Residue replacements in a nanobody against a Drosophila SKP1 component POZ domain-containing protein

Target sequence: MVRFETRDGRTISVNLALLEKSLVIREMCRVGQVPEDEDFVLPLHGIHSNVLLKILLWAEYHEKHEEPAWVDSKDPLPAEEIELQISDWDKEFLRVEIDSICKIMEGCNYLDIPWLYKLCAQKLVFLSSREPETQFSGYVEKIPRFQDHFIEQIQKE

Starting nanobody sequence: DVQLVESGGGLVQPGGSLRLSCAYSGSISSINYIDWYRQAPGKERELVAGIIVFKVLRADSTNYADSVKGRFTISRDSAKNTVYLQMNSLKPEDTAVYYCNANVEGYDGNEDYWGQGTQVTVSS

In silico complex, binder last:
Amino acid sequence: MVRFETRDGRTISVNLALLEKSLVIREMCRVGQVPEDEDFVLPLHGIHSNVLLKILLWAEYHEKHEEPAWVDSKDPLPAEEIELQISDWDKEFLRVEIDSICKIMEGCNYLDIPWLYKLCAQKLVFLSSREPETQFSGYVEKIPRFQDHFIEQIQKE
Amino acid sequence: DVQLVESGGGLVQPGGSLRLSCAYSGSISSINYIDWYRQAPGKERELVAGIIVFKVLRADSTNYADSVKGRFTISRDSAKNTVYLQMNSLKPEDTAVYYCNANVEGYDGNEDYWGQGTQVTVSS
């Protein structure tokens, strides 16, 4: 168990196995920055507690699941082919407002969780094809690397 | 929706103790955390203590304001869907209306639900 302090000052005790998909947390563990001291508090001031809890829900469901090959592929698949590989659970997890998807995606950028990050990005690409561009443009500017992903997906279609 | 009902307030002498209860009902699997706030007359509502009841976490995580640390204890009985605030060594400055707050996961993001409040008065 490790205690995290979030941006909003809340302390949350987490089993590190739930964060195995976070490359940031894995690197901290690898280099010995996460002691076994029960009183140790790791600052995660880049993420709000609400967003961390949503990520932990997703991480619990996938605790024993392997990251699919399309997540790390250098040749991105068309959006339609990726959609066929997304589980029904993940589709339901992301059946939320665009603002919520963007907050989860920002949290995944902070924690470096490529799988969930790309699930969020894929959902935003899907929604952009059915939404007016003006409604969507503000989110594109605020999400790191989403513009690159968005352009790449559009060029494949 | 989530409903919250506080109870256990009252009049107590300095140095005394009270236990507040917050019974929660409704969509309880969507509750992330439950906090106690208090508001004295003419002052802003302030956080007193919080407990994370999020089902994915196997151990409850608690947080306290510095002014109550060591005197107040927040706890949960999940079988009764109730959060408690044990208040010991009460001081006149603890006099306030105490509110239970639940942060709830919803389609439109996180929503806060509030109880009606319970009065705590610490006076000789």
């Amino acid at each position: 168990m490790v205690r995290f302090e979030t941006r909003d000052g809340r302390t949350i005790s987490v089993n590190l196995a739930l964060l195995e998909k976070s490359l940031v947390i894995r690197e901290m563990c690898r280099v010995g920055q996460v002691p076994e001291d029960e009183d140790f508090v790791l600052p995660l001031h880049g993420i709000h507690s609400n967003v961390l809890l949503k990520i932990l829900l997703w991480a619990e469901y996938h605790e024993k699941h392997e990251e699919p090959a399309w997540v790390d592929s250098k040749d991105p698949l068309p959006a339609e082919e990726i959609e066929l590989q997304i589980s029904d659970w993940d589709k339901e997890f992301l059946r939320v407002e665009i603002d919520s998807i963007c907050k989860i995606m920002e949290g995944c950028n902070y924690l470096d969780i490529p799988w969930l990050y790309k699930l969020c990005a894929q959902k935003l690409v899907f929604l952009s094809s059915r939404e007016p561009e003006t409604q969507f443009s503000g989110y594109v500017e605020k999400i790191p690397r989403f513009q690159d992903h968005f352009i790449e997906q559009i060029q494949k279609e | 929706d989530v409903q919250l009902v506080e109870s256990g307030g009252g009049l107590v002498q300095p140095g005394g103790s009270l236990r507040l209860s917050c019974a929660y009902s409704g969509s309880i699997s969507s509750i992330n955390y439950i906090d106690w706030y208090r508001q004295a007359p003419g002052k802003e509502r302030e956080l007193v203590a919080g407990i994370i009841v999020f089902k994915v976490l196997r151990a409850d995580s608690t947080n306290y304001a510095d002014s109550v640390k060591g005197r107040f204890t927040i706890s949960r009985d999940s079988a009764k869907n109730t959060v408690y605030l044990q208040m010991n060594s009460l001081k006149p400055e603890d006099t306030a209306v105490y509110y239970c707050n639940a942060n709830v996961e919803g389609y439109d993001g996180n929503e806060d639900y509030w109880g009606q409040g319970t009065q705590v008065t610490v006076s000789s």

The site spanned a target strand (Gly9 to Ser13), a helix (Ser49 to Glu60) and a loop (Arg95 to Glu97). The binder's CDR1 and CDR2 met the strand and helix, its framework hydrogen-bonded to the strand, and CDR3 reached the helix and loop. Numbering is sequential along each chain and follows no antibody scheme. All structures and outcomes here were computed rather than measured, so real binding may differ. Each mutant was made from, and compared with, the incumbent, the best design up to that point.

1. G50E+L57Q changed two CDR2 residues: Gly50 had grazed target Arg10, and Leu57 had lightly touched target Ile12, Ser13, Val14, Leu53 and Leu56. The mutant was far inferior to the starting design by the score. It could not be placed reliably on the target. Crowding at binder position 50 or a polar amide among hydrophobic neighbours may have been responsible.

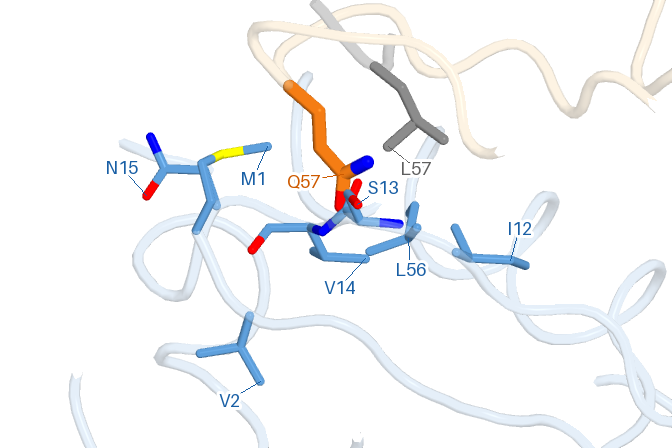
L57Q overlaid on the earlier pose near target Ile12, Val14 and Leu56, with the old side chain gray, the new one orange and target residues blue. Dashes in these pictures mark polar contacts in a single prediction; some don't hold up in repeat predictions, and the text doesn't count them.

2. In I52M+V56Q, binder Ile52 had rested against target Arg10 and Ile12, and binder Val56 against target Leu56, Leu57 and Glu60. A large loss was predicted. The binder shifted, its Met52 meeting target Ile12 and Leu53 while its Gln56 only skimmed the helix. New contacts elsewhere apparently did not make up for the disturbed packing.

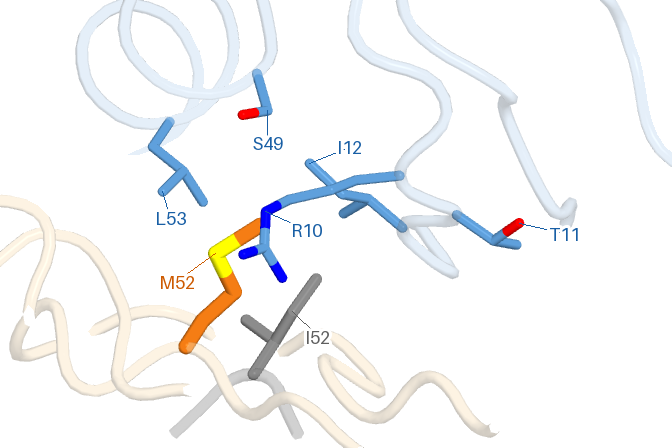
I52M beside target Arg10, Ile12 and Leu53.

3. L57W+N110R replaced the binder's loosely seated Leu57 and its Asn110, which had lain against target Asn50. The pair was predicted to be strongly deleterious. The tryptophan packed against target Ile12 to Val14, Leu18 and Leu56, but the arginine found no lasting partner and the binder moved. The bulky ring may have gained its contacts by displacing its neighbours.

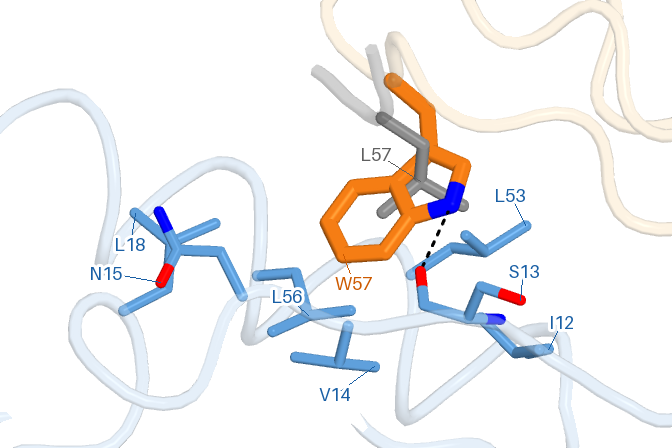
L57W among target Ile12, Ser13, Val14, Leu18 and Leu56.

4. R58E+D108R reversed two binder charges: Arg58 in CDR2 had lacked a stable contact, and Asp108 in CDR3 had lain against target Glu97. The mutant was superior by the score and became the incumbent. Binder Arg108 formed a salt bridge with target Glu97, binder Glu58 hydrogen-bonded to target Asn15, and CDR2 packing extended to target Leu18 and Leu53. Turning repulsion into attraction probably helped, although neither replacement was tested alone.

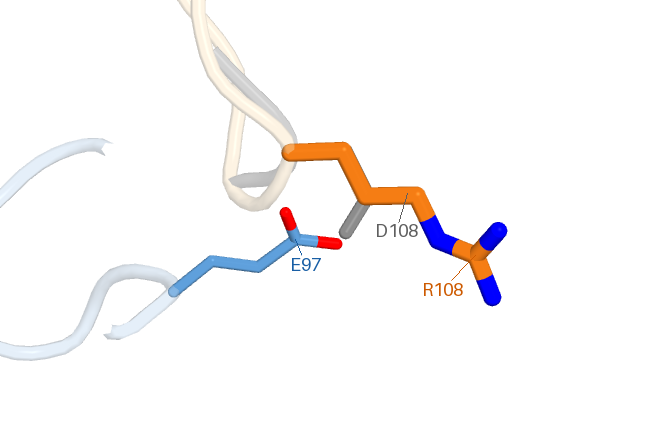
D108R next to target Glu97.

5. D35E+V56G altered binder Asp35, the salt-bridge partner of target Arg10, and binder Val56, then in contact with target Leu18, Leu56, Leu57 and Glu60. A much weaker binder was expected. No dependable pose emerged. Glycine may have both removed hydrophobic packing and loosened CDR2.

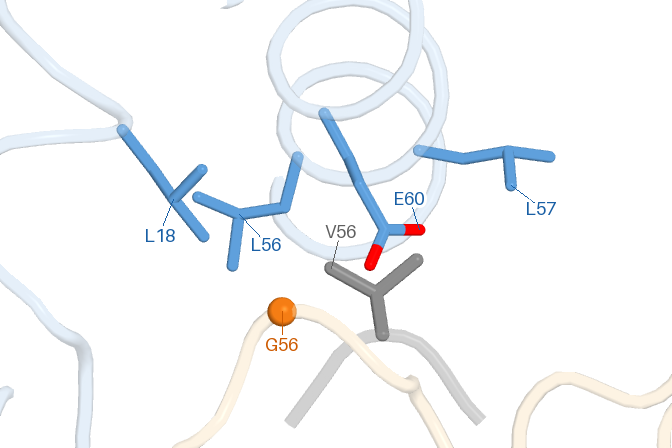
V56G with target Leu18, Leu56, Leu57 and Glu60.

6. V56E+Y107F changed the same valine and binder Tyr107, which had lain along target Arg95, Val96 and Glu97, bonding backbone to backbone with the last. The result was a predicted loss. Binder Phe107 kept that hydrogen bond but no longer packed against target Arg95. Binder Glu56 sat near target Glu60, suggesting charge repulsion.

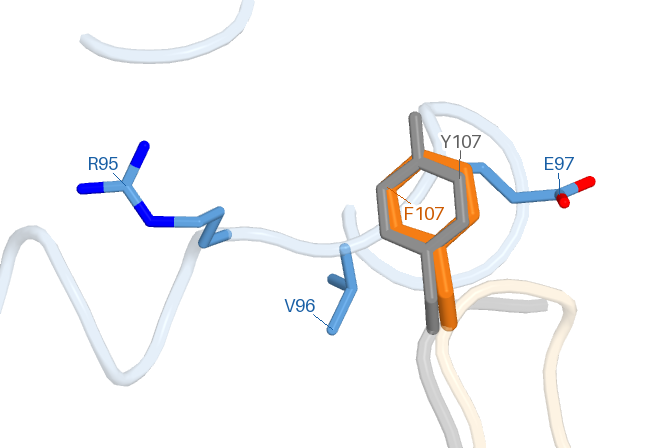
Y107F alongside target Arg95, Val96 and Glu97.

7. D35E+R108N involved the binder residues salt-bridged to target Arg10 and Glu97, respectively. This mutant was inferior by the score. The longer Glu35 kept the binder's bridge to target Arg10, though several CDR2 contacts lapsed. Binder Asn108 still touched target Glu97 but could not pair with its charge, a plausible part of the cost.

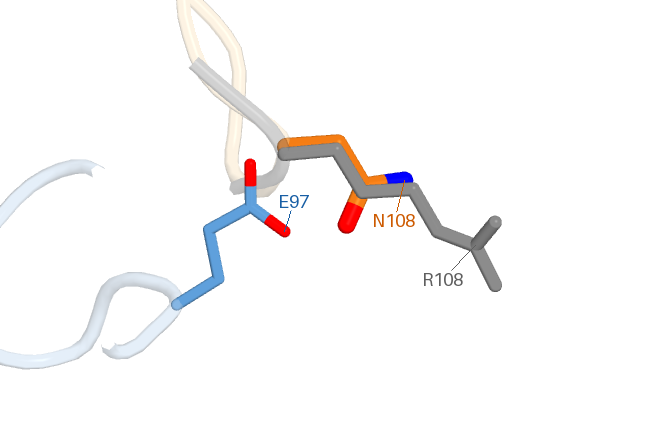
R108N beside target Glu97.

8. V56T+Y107R replaced the binder's valine on the target helix and its tyrosine on the target loop. The combination was predicted to be deleterious. The threonine packed only against target Glu60, giving up the leucines. The arginine bridged to target Glu92 and bonded to the backbone of target Arg95, but also approached that residue's positive charge. Repulsion and lost packing probably outweighed the new bonds.

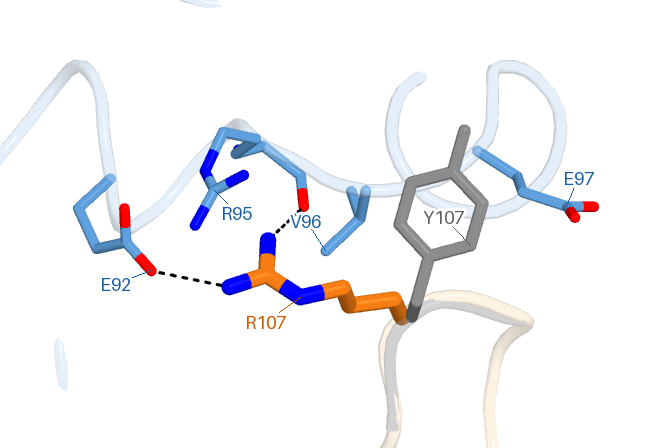
Y107R with target Glu92, Arg95, Val96 and Glu97.

9. In F54E+V56R, binder Phe54 had covered target Leu53 and Leu57, next to the patch under binder Val56. The mutant was expected to be a weaker binder. The glutamate made no persistent contact, and the arginine retained only target Leu57, forming no bridge to target Glu60. Charged side chains seemed ill suited to this leucine-rich surface.

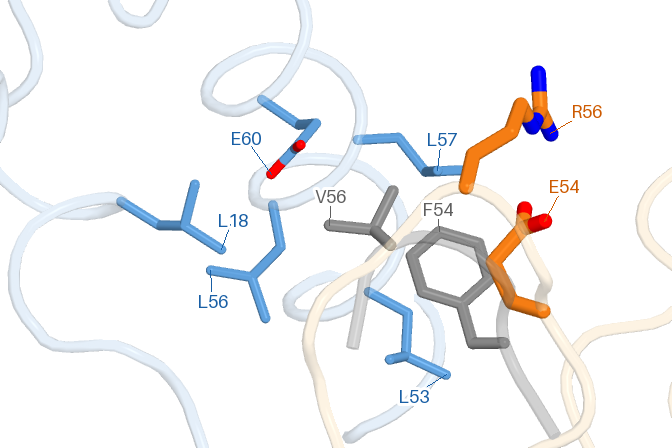
F54E+V56R near target Leu53, Leu56, Leu57 and Glu60.

10. L57S+Y107R changed binder Leu57, lightly lodged between strand and helix, and binder Tyr107, which had covered target Arg95 to Glu97. The predicted loss was large. The complex was too uncertain for contacts to be read. As in mutant 1, a polar residue at binder position 57 accompanied this uncertainty, hinting that even light hydrophobic contact mattered.

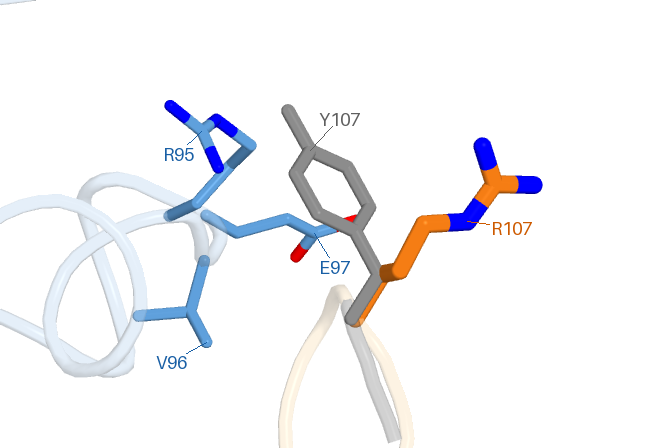
Y107R superimposed on the earlier pose, by target Arg95, Val96 and Glu97.

11. V56M+R108I exchanged the binder's helix-facing valine and the arginine paired with target Glu97. By the score, the mutant was far inferior. The methionine lacked valine's contacts with target Leu18 and Leu56, the isoleucine could form no salt bridge, and binder Tyr107 lost its backbone bond to target Glu97. Hydrophobicity alone appeared a poor substitute for matching shape and charge.

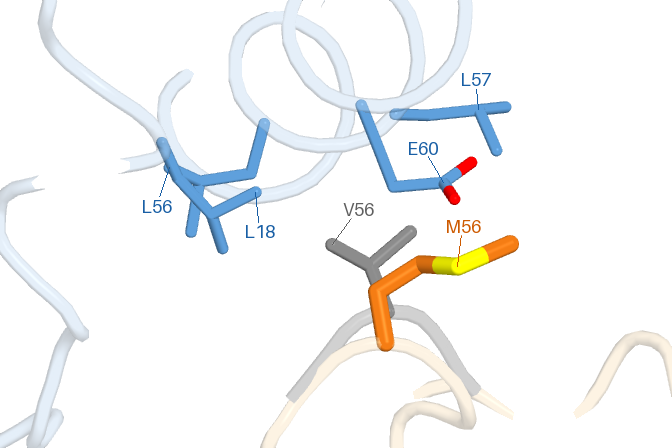
V56M among target Leu18, Leu56, Leu57 and Glu60.

12. E105V+Y107R altered binder Glu105, salt-bridged to target Lys54, and binder Tyr107 on the target loop. Weaker binding was predicted. The valine scarcely reached the lysine, and the arginine kept only the backbone bond to target Glu97. The missing charge pair and ring packing could each have contributed.

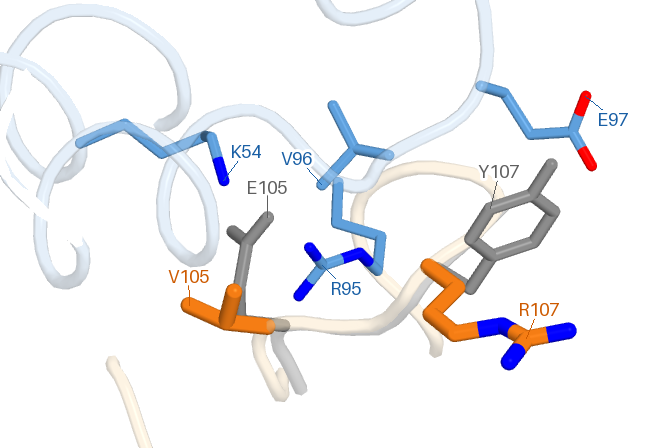
E105V+Y107R with target Lys54, Arg95, Val96 and Glu97.

13. In I52V+F54T, binder Ile52 had contacted target Arg10, Ile12 and Leu53, and binder Phe54 target Leu53 and Leu57. The pair was predicted to be roughly neutral and was not carried forward. The valine still packed against target Leu53, which the threonine merely brushed. The contacts did not explain why less packing cost so little.

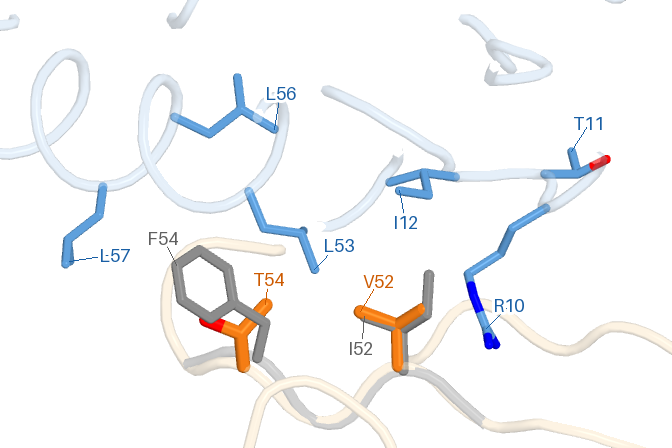
I52V+F54T near target Arg10, Ile12, Leu53 and Leu57.

14. I52G+L57V changed the same isoleucine and binder Leu57, which had grazed both strand and helix. A predicted loss followed. Binder Val57 packed against target Ile12, but the glycine had no stable contact, and binder Glu58 parted from target Asn15. Taken with mutant 13, this suggested that binder position 52 tolerated a shorter side chain better than none.

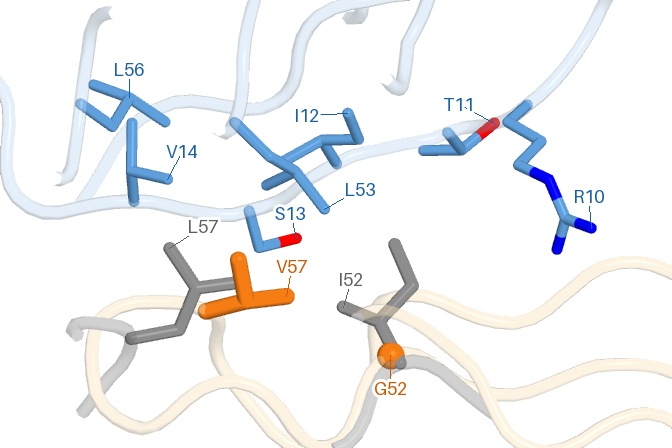
I52G+L57V beside target Arg10, Ile12, Val14 and Leu53.

15. N32L+E105D replaced binder Asn32, which had rested on target Leu53, and binder Glu105, the partner of target Lys54. The mutant was expected to be a stronger binder and became the incumbent. Binder Leu32 packed against target Asn50 and Leu53, while binder Asp105 preserved the salt bridge. Binder Tyr33 and Leu57 also settled against target Asn50 and Leu53, respectively. Better nonpolar coverage of the helix was a likely reason, though the shorter acid may have contributed.

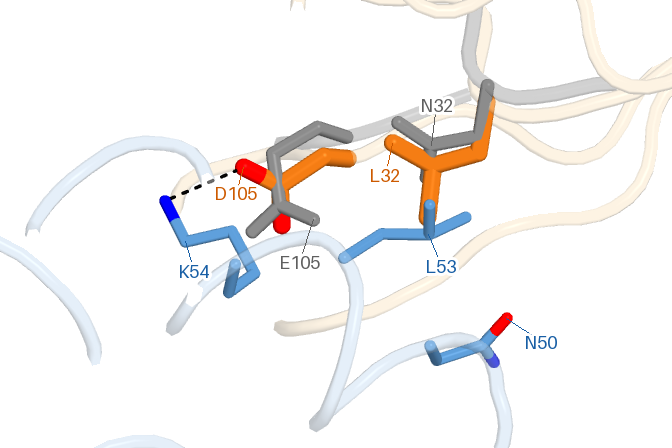
N32L+E105D with target Asn50, Leu53 and Lys54.

16. I52G+Y107S altered binder Ile52, lying on target Arg10, Ile12 and Leu53, and binder Tyr107, lying on target Arg95 to Glu97. It was predicted to be highly deleterious. The glycine made no lasting contact, the serine retained just the backbone bond, and binder Tyr33 lost its hydrogen bond to target Asn50. Stripping packing from two regions at once probably accounted for the loss.

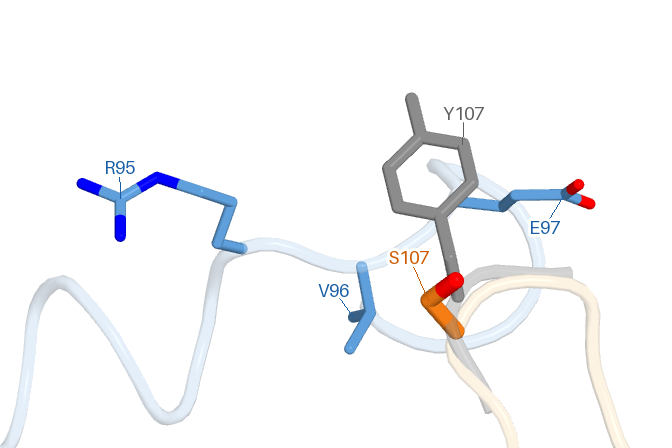
Y107S next to target Arg95, Val96 and Glu97.

17. I52P+R108D changed that isoleucine again, along with the binder arginine bridged to target Glu97. The mutant was far inferior by the score. No trustworthy pose was obtained. Proline may have distorted the base of CDR2, and aspartate would again have set an acid beside target Glu97.

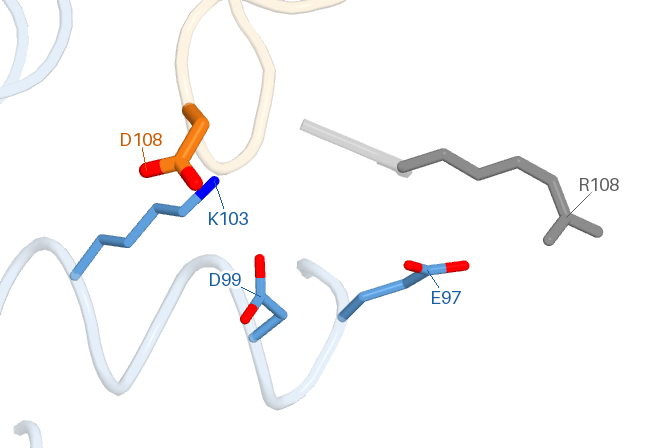
R108D laid over the earlier pose, near target Glu97, Asp99 and Lys103.

18. G50N+G106R replaced binder glycines that had just reached target Arg10 and Val96, respectively. A large loss was predicted. The asparagine packed against and hydrogen-bonded to target Arg10, while the new arginine only grazed target Val96, so the contacts offered no explanation. The binder may have needed glycine's small size or backbone freedom at one or both positions.

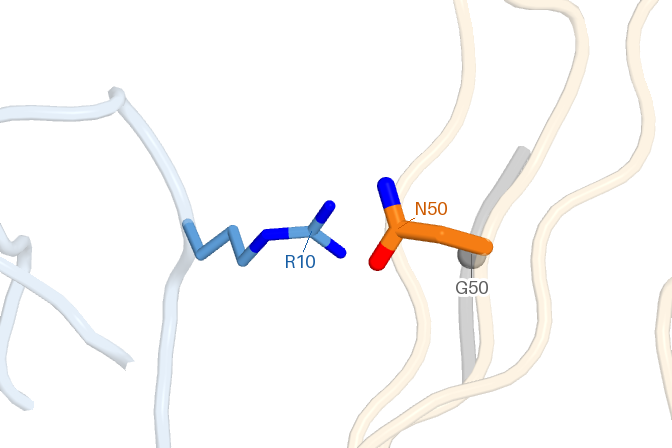
G50N beside target Arg10.

The best design overall was mutant 15, which carried N32L+R58E+E105D+D108R. It was superior to the start by the score, and its interface was predicted with confidence.

Final sequence: DVQLVESGGGLVQPGGSLRLSCAYSGSISSILYIDWYRQAPGKERELVAGIIVFKVLEADSTNYADSVKGRFTISRDSAKNTVYLQMNSLKPEDTAVYYCNANVDGYRGNEDYWGQGTQVTVSS

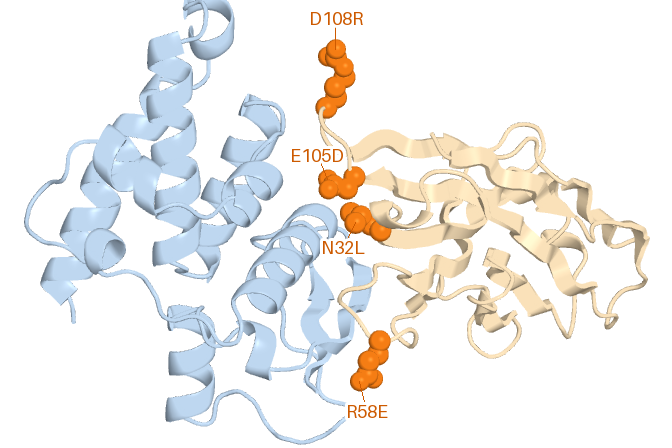
The whole final complex, with the target pale blue, the binder pale orange and side chains that differ from the start as orange spheres.

The predictions favored a hydrophobic centre, with binder Leu32, Ile52, Val56 and Leu57 covering target Ile12 and the helix leucines. Every mutant that replaced binder Val56 or Leu57 was inferior by the score, whereas valine at binder position 52 with threonine at 54 was tolerated. Since replacements always came in pairs, preferences at single positions remained inferences.

Around that centre, the favored designs matched the target's charges: binder Asp35 faced target Arg10, an acid at binder position 105 faced target Lys54, and binder Arg108 faced target Glu97. They also kept binder Tyr107 along the target loop, and hydrogen bonds from binder Tyr33, Ser61 and Asn63 to the helix and strand. Within the binder, the predictions favored avoiding polar or bulky residues at 56 and 57, glycine or proline at 52, an acid at 108, and added side chains at Gly50 and possibly Gly106.